The target was a gammaproteobacterial ribosome hibernation promoting factor.

Target sequence: MDLIITGQHIDISDAIKQYIEEKVQRVASHSEPIVSAHVVLHVEKSNNDAEITVTLSGAQIHARAQASDMYGAIDAMTEKLDAQLRKHKDRGVHHHQKDGGIKRILEES

Starting binder sequence: PREVTIPLVDENGRRATLIVDLDDEELTFIFIPEPGAERSEELQRRKREVIAFLREWVRRERARAAAQ

The two are predicted to dock like this:
């Protein structure tokens, strides 16, 4: 998995970078194989923005969160990502549509 | 608002599915291009246009609900 972390007009501390790597790796450990992930961090006034775009073999997932603290923003972002990865896995969309789907199977009866 | 599924098509007839969580103010989404269309610049552009539209729509709906 290729992971890129970008700070928009901010310096990303080693602590923040390590925190993101650990959170994303944890989510990735129980998801479909992740090809790449790009995290963008942004701060304006009192808002900390964290967003991630994850590339799977047949899909892209995007999650974004804001919080008053950057660690909080990263936590919320990864929670949304984890939830969407679980829904995508349960949906079976990456292979279900290519395998003819259950609707095609039901119509043949 | 809830989850919405939006079909996208490029000029060559290649397709993608965009699924957006409308309950999330920041609009978490998943983008599923058909095999071979993963690098279609037109599908990526249409995706961005739809997400921008939905973000504005959600913003207006939240403002309207708050005002009642």

All structures and changes in binding described here came from computation, not experiment.

## Step 1: Ile30Asp and Lys47Phe

Ile30, on the binder's third strand, lay against the target's Ala59, Ile61 and His88, while Lys47, on the binder's helix, hydrogen-bonded to target Gln60. With Ile30Asp and Lys47Phe, the design was expected to be a much weaker binder, and the starting sequence remained the current lead. No reliable placement on the target emerged. Burying a charge at position 30 may have been costly, but either mutation could have been responsible.

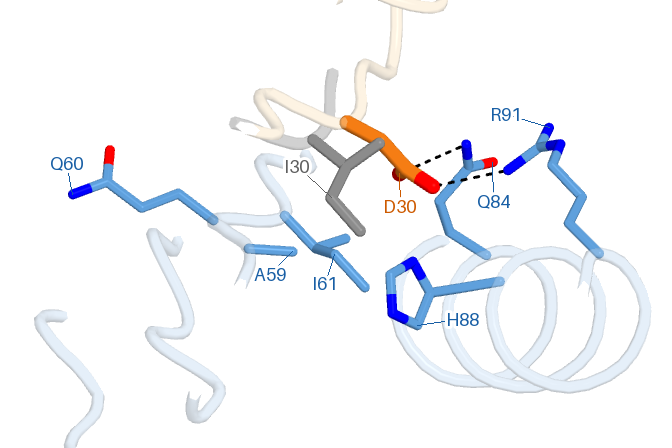
Ile30Asp near target Ala59, Ile61 and His88, with the old side chain gray, the new one orange and target residues blue. Dashes in these pictures mark polar contacts in a single prediction; the text counts only contacts that most of the models share.

## Step 2: Thr28Ala

Thr28 sat in a binder loop, touching target Ala63 and Gln84. Thr28Ala was expected to make a stronger binder and became the current lead. Alanine kept the same neighbors, so the smaller side chain probably fitted more easily between the target's strand and helix.

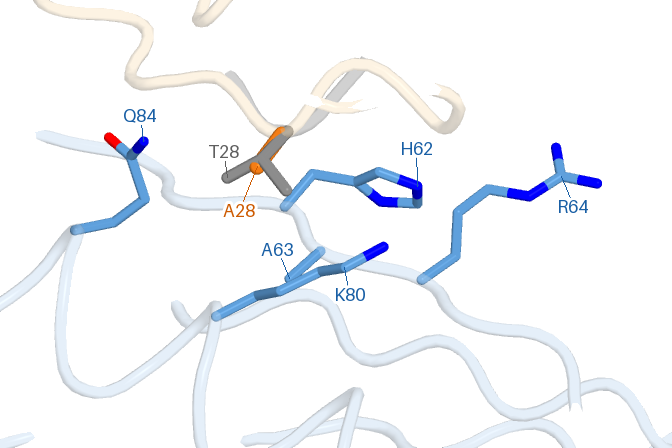
Thr28Ala beside target Ala63, Lys80 and Gln84.

## Step 3: Ile32Thr

In the current lead, Ile32 on the third strand only grazed target Gly58, Ala59 and His88. The Ile32Thr variant was expected to be a weaker binder and was set aside. Threonine made the same faint contacts, and binder Asp21 gained a salt bridge to target Lys87, so the contacts did not explain the decline.

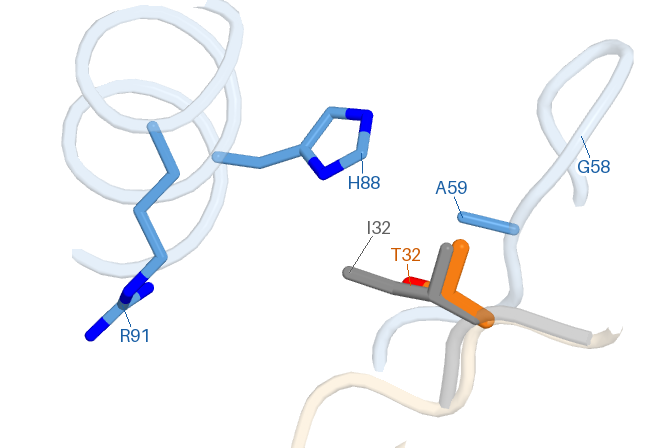
Ile32Thr with target Gly58, Ala59 and His88.

## Step 4: Phe31Asn and Ile32Leu

Binder Phe31 paired its backbone with target Gln60 and rested its ring on that residue, next to the lightly engaged Ile32. Together, Phe31Asn and Ile32Leu gave what was expected to be a weaker binder, and neither was kept. Asn31 preserved the backbone pairing and exchanged the ring contact for a hydrogen bond to Gln60, while Leu32 settled against target Ala59. Asparagine's poor strand propensity may have mattered, although the two effects could not be separated.

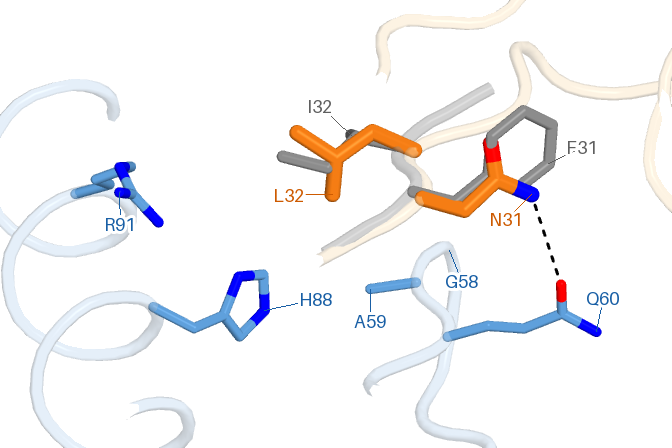
Phe31Asn and Ile32Leu opposite target Gly58, Ala59 and Gln60.

## Step 5: Glu26Asp and Phe29His

Glu26, in the binder loop, leaned on target Arg64 and formed a salt bridge with it. Phe29, on the third strand, met target His62 through backbone hydrogen bonding and side-chain contact. A stronger binder was expected from Glu26Asp with Phe29His, and the pair entered the current lead.

Asp26 bridged to target Lys80 as well as Arg64, and His29 retained the interactions with His62. The shorter acid may have been better placed between the positive charges, but neither mutation was tested alone.

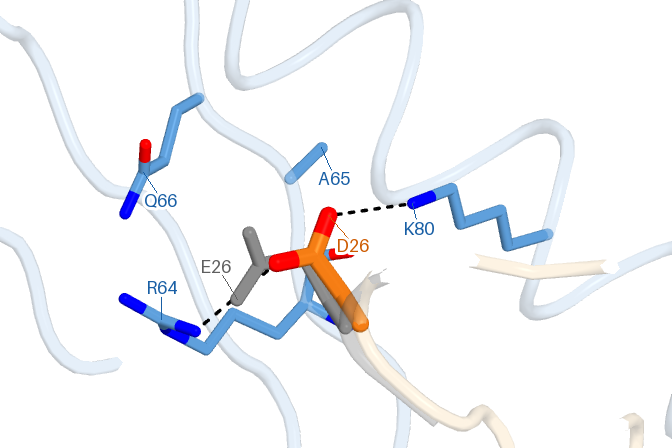
Glu26Asp with target Arg64 and Lys80.

## Step 6: Asp26Ser

Asp26Ser replaced the loop carboxylate that engaged target Arg64 and Lys80 with a hydroxyl. The result was expected to be a far weaker binder, so aspartate stayed. Ser26 still touched Arg64 and hydrogen-bonded to its backbone, but the salt bridges were gone. Serine probably offered too little, in either charge or reach, to make up for them.

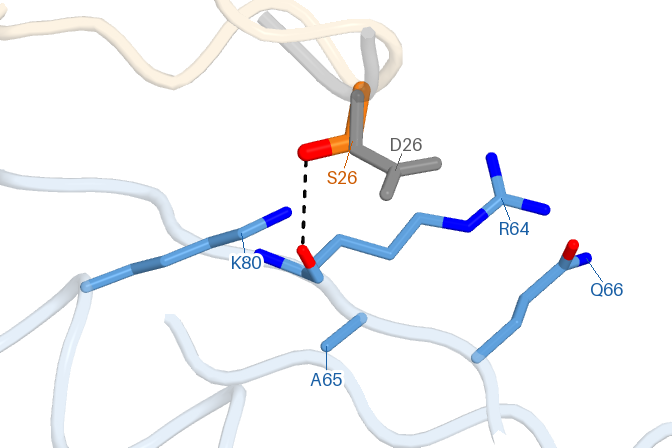
Asp26Ser near target Arg64, Gln66 and Lys80.

## Step 7: Glu3Asp and Ile30Gln

Glu3, on the binder's first strand, formed salt bridges with Lys87 and Arg91 of the target helix, and Ile30 contacted target Ala59, Ile61 and His88. Glu3Asp with Ile30Gln was expected to be about as strong a binder as the current lead, which was retained.

Asp3 reached only Lys87. Gln30 left Ala59 but stayed against Ile61 and His88, and hydrogen-bonded to target Gln84, His88 and Arg91. Binder Gln44 also replaced Lys47 as a partner of target Gln60. The new polar contacts may have offset the losses.

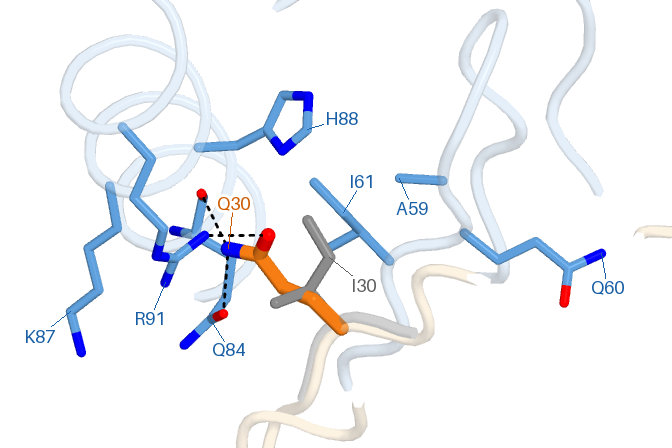
Ile30Gln among target Ile61, Gln84, His88 and Arg91.

## Step 8: Ile19Trp and Asp21Tyr

On the binder's second strand, Ile19 rested against target Arg91, and Asp21 made a salt bridge with target Lys87. Introducing Ile19Trp and Asp21Tyr produced what was expected to be a much weaker binder, and both were dropped.

Trp19 still met Arg91, while Tyr21 lay along target Gln84 and Lys87 and hydrogen-bonded to Arg91. The binder moved, picking up contacts with Ile102 and Leu106 near the target's C-terminus and separating its Ile30 from target Ala59. Added bulk and the lost charge pair were both plausible causes.

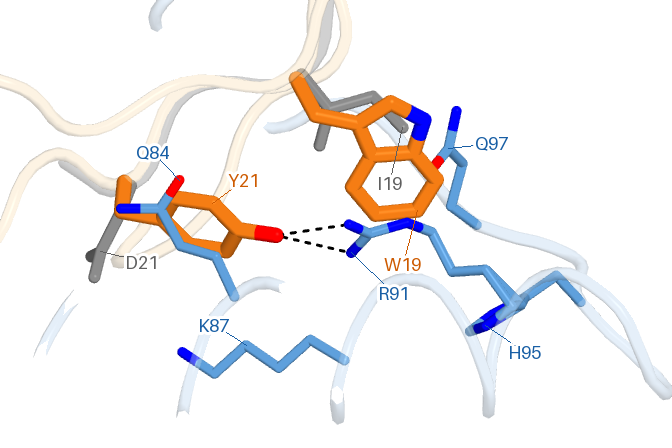
Ile19Trp and Asp21Tyr near target Gln84, Lys87 and Arg91, with the earlier binder superimposed.

## Step 9: Ala28Lys

Ala28 in the binder loop now touched target Gln84. Ala28Lys was expected to be a markedly weaker binder and was not adopted. Lys28 contacted target Ala63, Lys80 and Gln84, and binder Ile30 traded target Ala59 for Gln84. A long, positive side chain probably crowded the site and was repelled by Lys80, consistent with alanine's earlier advantage over threonine.

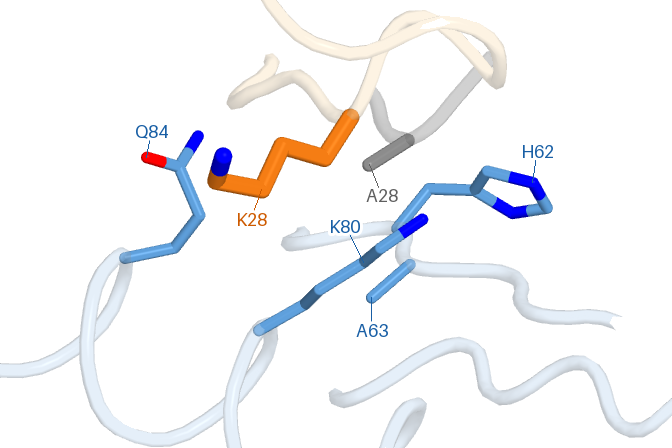
Ala28Lys beside target Ala63, Lys80 and Gln84.

## Step 10: Glu3Asp and Ile30His

Glu3Asp again shortened the binder acid facing target Lys87 and Arg91, this time alongside Ile30His at the site lined by target Ala59, Ile61 and His88. Here a far weaker binder was expected, and the current lead stood.

Asp3 again kept only Lys87, and binder Lys47 lost its bond to target Gln60. His30 touched target Ile61, Gln84 and His88 and hydrogen-bonded to Gln84 and Arg91. This variant differed from step 7 only at position 30, which placed the penalty on histidine relative to glutamine. A rigid ring probably fitted less well than a flexible amide.

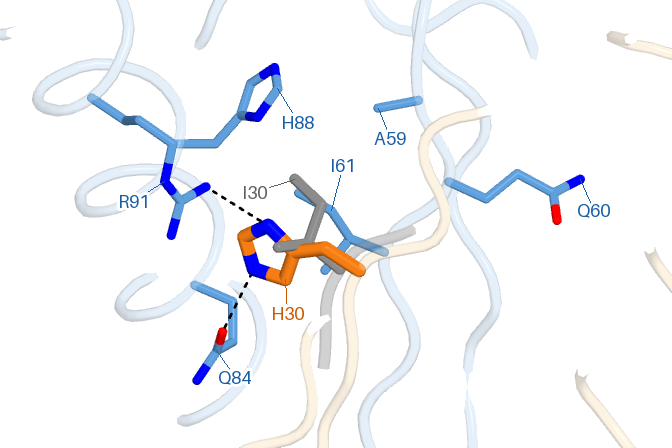
Ile30His among target Ile61, Gln84, His88 and Arg91.

## Step 11: Asp26Asn and Phe31Leu

Asp26Asn neutralized the binder's partner for target Arg64 and Lys80, while Phe31Leu removed the ring lying on target Gln60. The variant was expected to be neither a stronger nor a weaker binder and was not carried forward.

Asn26 gave up the salt bridges but stayed against Arg64, hydrogen-bonding to its backbone and to target Gln66. Leu31 kept only the backbone pairing with Gln60, which also gained a bond from binder Gln44. Asparagine may have compensated in a way serine could not, or Leu31 may have masked a loss.

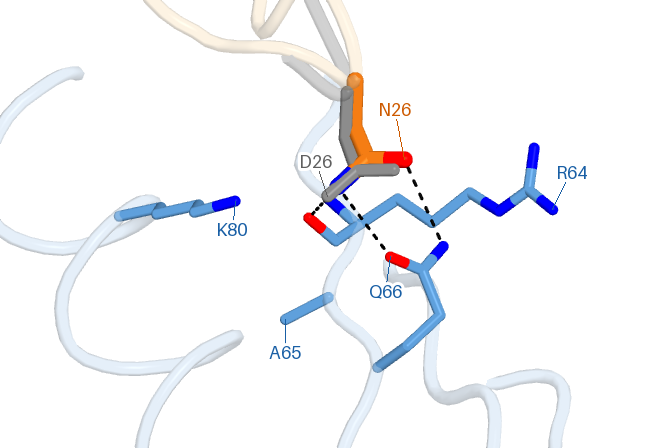
Asp26Asn with target Arg64, Gln66 and Lys80.

## Step 12: Glu3Arg and Asp24Thr

Binder Glu3 paired with target Lys87 and Arg91, and Asp24, in the binder loop, lay against target Lys80 in a salt bridge. With Glu3Arg and Asp24Thr, the expectation was a much weaker binder, and the pair was discarded. The model found no dependable binding arrangement. Reversing one negative charge and removing another likely spoiled the match to the basic target helix, though each mutation's share was unknown.

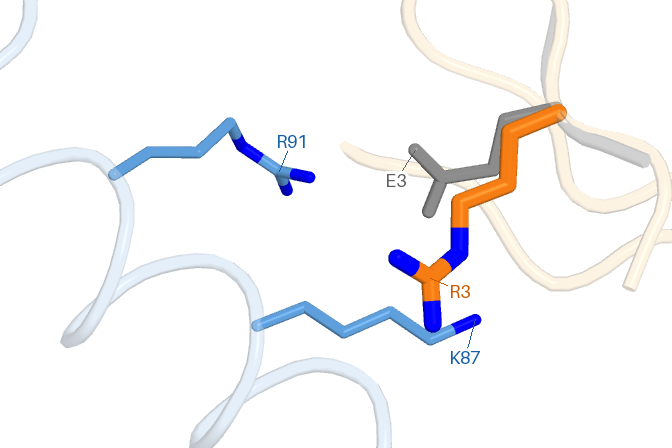
Glu3Arg near target Lys87 and Arg91, with the variant superimposed on the earlier complex.

## Step 13: Asp24Glu and His29Lys

Asp24Glu lengthened the binder acid that met target Lys80, and His29Lys replaced the strand residue paired with target His62. This design was expected to be a far weaker binder than the current lead and was not kept. Its position on the target was too uncertain to read contacts from. The longer acid may have been misaligned, or the extra positive charge may have been unwelcome near a basic surface.

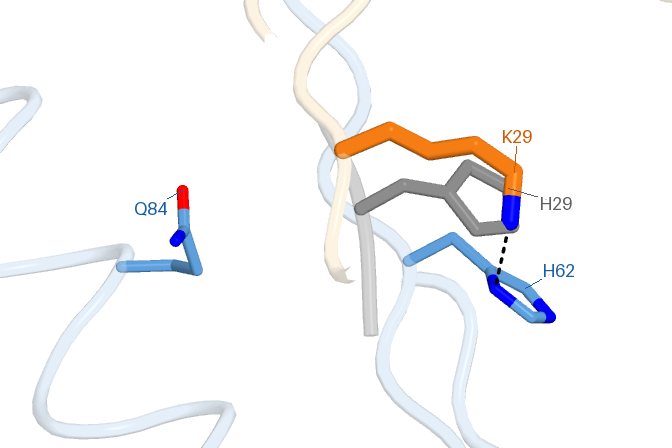
His29Lys with target His62 and Gln84.

## Step 14: His29Asn

Binder His29 engaged target His62 through both backbone and ring. His29Asn was expected to be an equally strong binder, give or take, and histidine remained. Asn29 lost the side-chain contact but held the backbone pairing, suggesting that the ring added little.

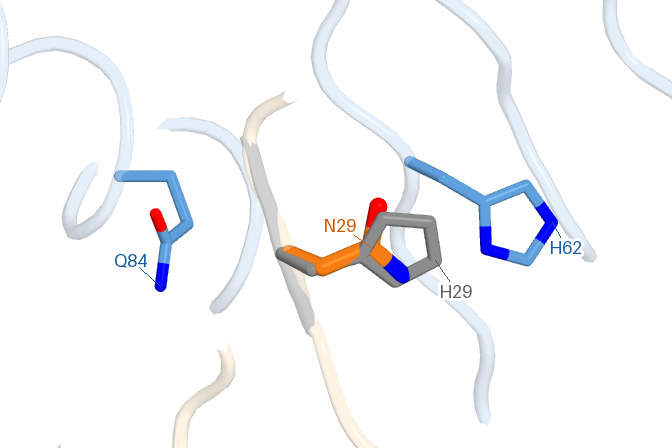
His29Asn opposite target His62.

## Step 15: Asp26Tyr and Ile30Tyr

Binder Asp26 bridged target Arg64 and Lys80, and Ile30 nestled against target Ala59, Ile61 and His88. The combination of Asp26Tyr and Ile30Tyr was expected to be a much weaker binder, leaving the current lead unchanged.

Tyr26 spread over target residues Arg64 to Gln66, hydrogen-bonding to Gln66. Tyr30 touched target Ile61, Gln84, Lys87 and His88, with hydrogen bonds to Gln84 and His88. Despite these contacts, the salt bridges from position 26 vanished and the binder was displaced, perhaps to make room for the rings.

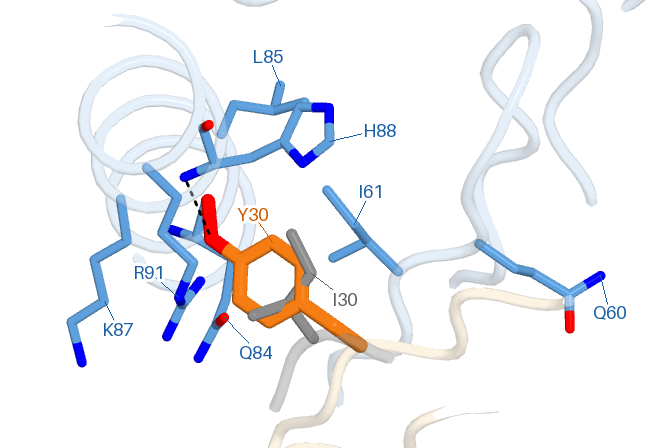
Ile30Tyr among target Ile61, Gln84, Lys87 and His88.

## Step 16: Ile30Val

Ile30Val trimmed the binder side chain lying against target Ala59, Ile61 and His88. A binder of similar strength was expected, and isoleucine was kept. Val30 touched only Ile61, and binder Gln44 took over from Lys47 at target Gln60. The site seemed more tolerant of a little empty space than of a ring.

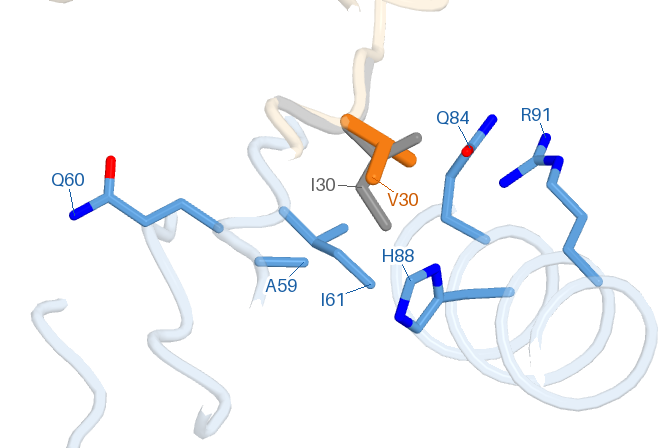
Ile30Val near target Ala59, Ile61 and His88.

## Step 17: Phe31Leu and Pro33Leu

Binder Phe31 paired with and covered target Gln60, while Pro33, farther along the strand, only brushed target Gly58. Phe31Leu with Pro33Leu was expected to be a stronger binder and became the current lead.

Leu31 kept the backbone pairing without the side-chain contact, and binder Lys47 lost its bond to Gln60. Leu33 formed a new backbone hydrogen bond with Gly58. Proline lacks a backbone NH, so replacing it plausibly extended the strand pairing, although no variant isolated that mutation.

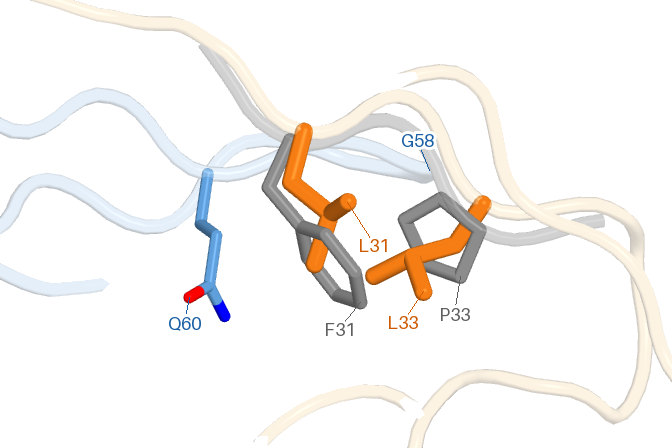
Phe31Leu and Pro33Leu beside target Gly58 and Gln60, with the earlier binder superimposed.

## Step 18: Leu31Glu

Binder Leu31 met target Gln60 through its backbone alone. Leu31Glu was expected to yield a far weaker binder, so leucine stayed. Glu31 preserved the pairing, but the binder changed position and its Ala28 lost contact with target Gln84. The local contacts did not explain this, though a nonpolar side chain may have helped to support the binder's own strand.

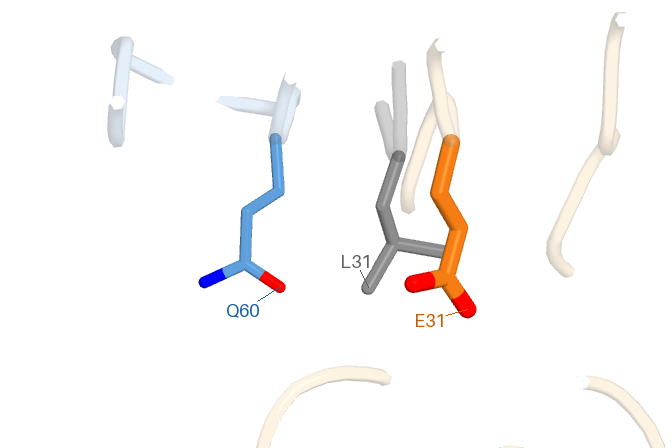
Leu31Glu opposite target Gln60.

## What the predictions favored

The best design overall came from step 17 and carried Glu26Asp, Thr28Ala, Phe29His, Phe31Leu and Pro33Leu. It was expected to be a much stronger binder than the starting design, and its interface was modelled with confidence.

Final binder sequence: PREVTIPLVDENGRRATLIVDLDDEDLAHILILEPGAERSEELQRRKREVIAFLREWVRRERARAAAQ

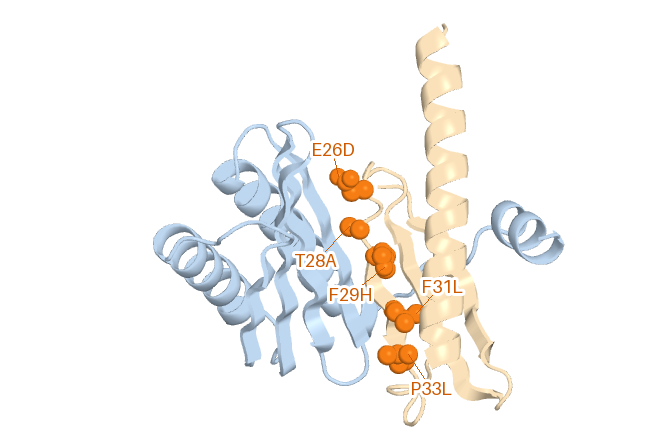
The final complex, with the target pale blue, the binder pale orange and the side chains that differ from the start as orange spheres.

The predictions favored a binder strand paired with the target's exposed strand edge, with the backbones of binder positions 29, 31 and 33 bonded to target His62, Gln60 and Gly58. Histidine or asparagine served at 29, a nonpolar residue suited 31, and leucine in place of proline allowed the bond at 33.

Between the target's strand and helix, they favored modest side chains: alanine at binder position 28, isoleucine or valine at 30 (with glutamine also tolerated alongside Glu3Asp), and isoleucine at 32 next to target His88. Around this core, binder acids matched the target's positive charges: Glu3 with Lys87 and Arg91, Asp21 with Lys87, Asp24 with Lys80, and Asp26 with Arg64 and Lys80. Binder Ile19 added nonpolar contact with Arg91.

The clearest substitutions to avoid were serine at 26, lysine at 28, histidine at 30, glutamate at 31 and, less severely, threonine at 32. Paired mutations also argued, less directly, against added positive charge, aspartate at 30, and bulky aromatics at 19, 21, 26 and 30, where extra contacts did not bring stronger predicted binding.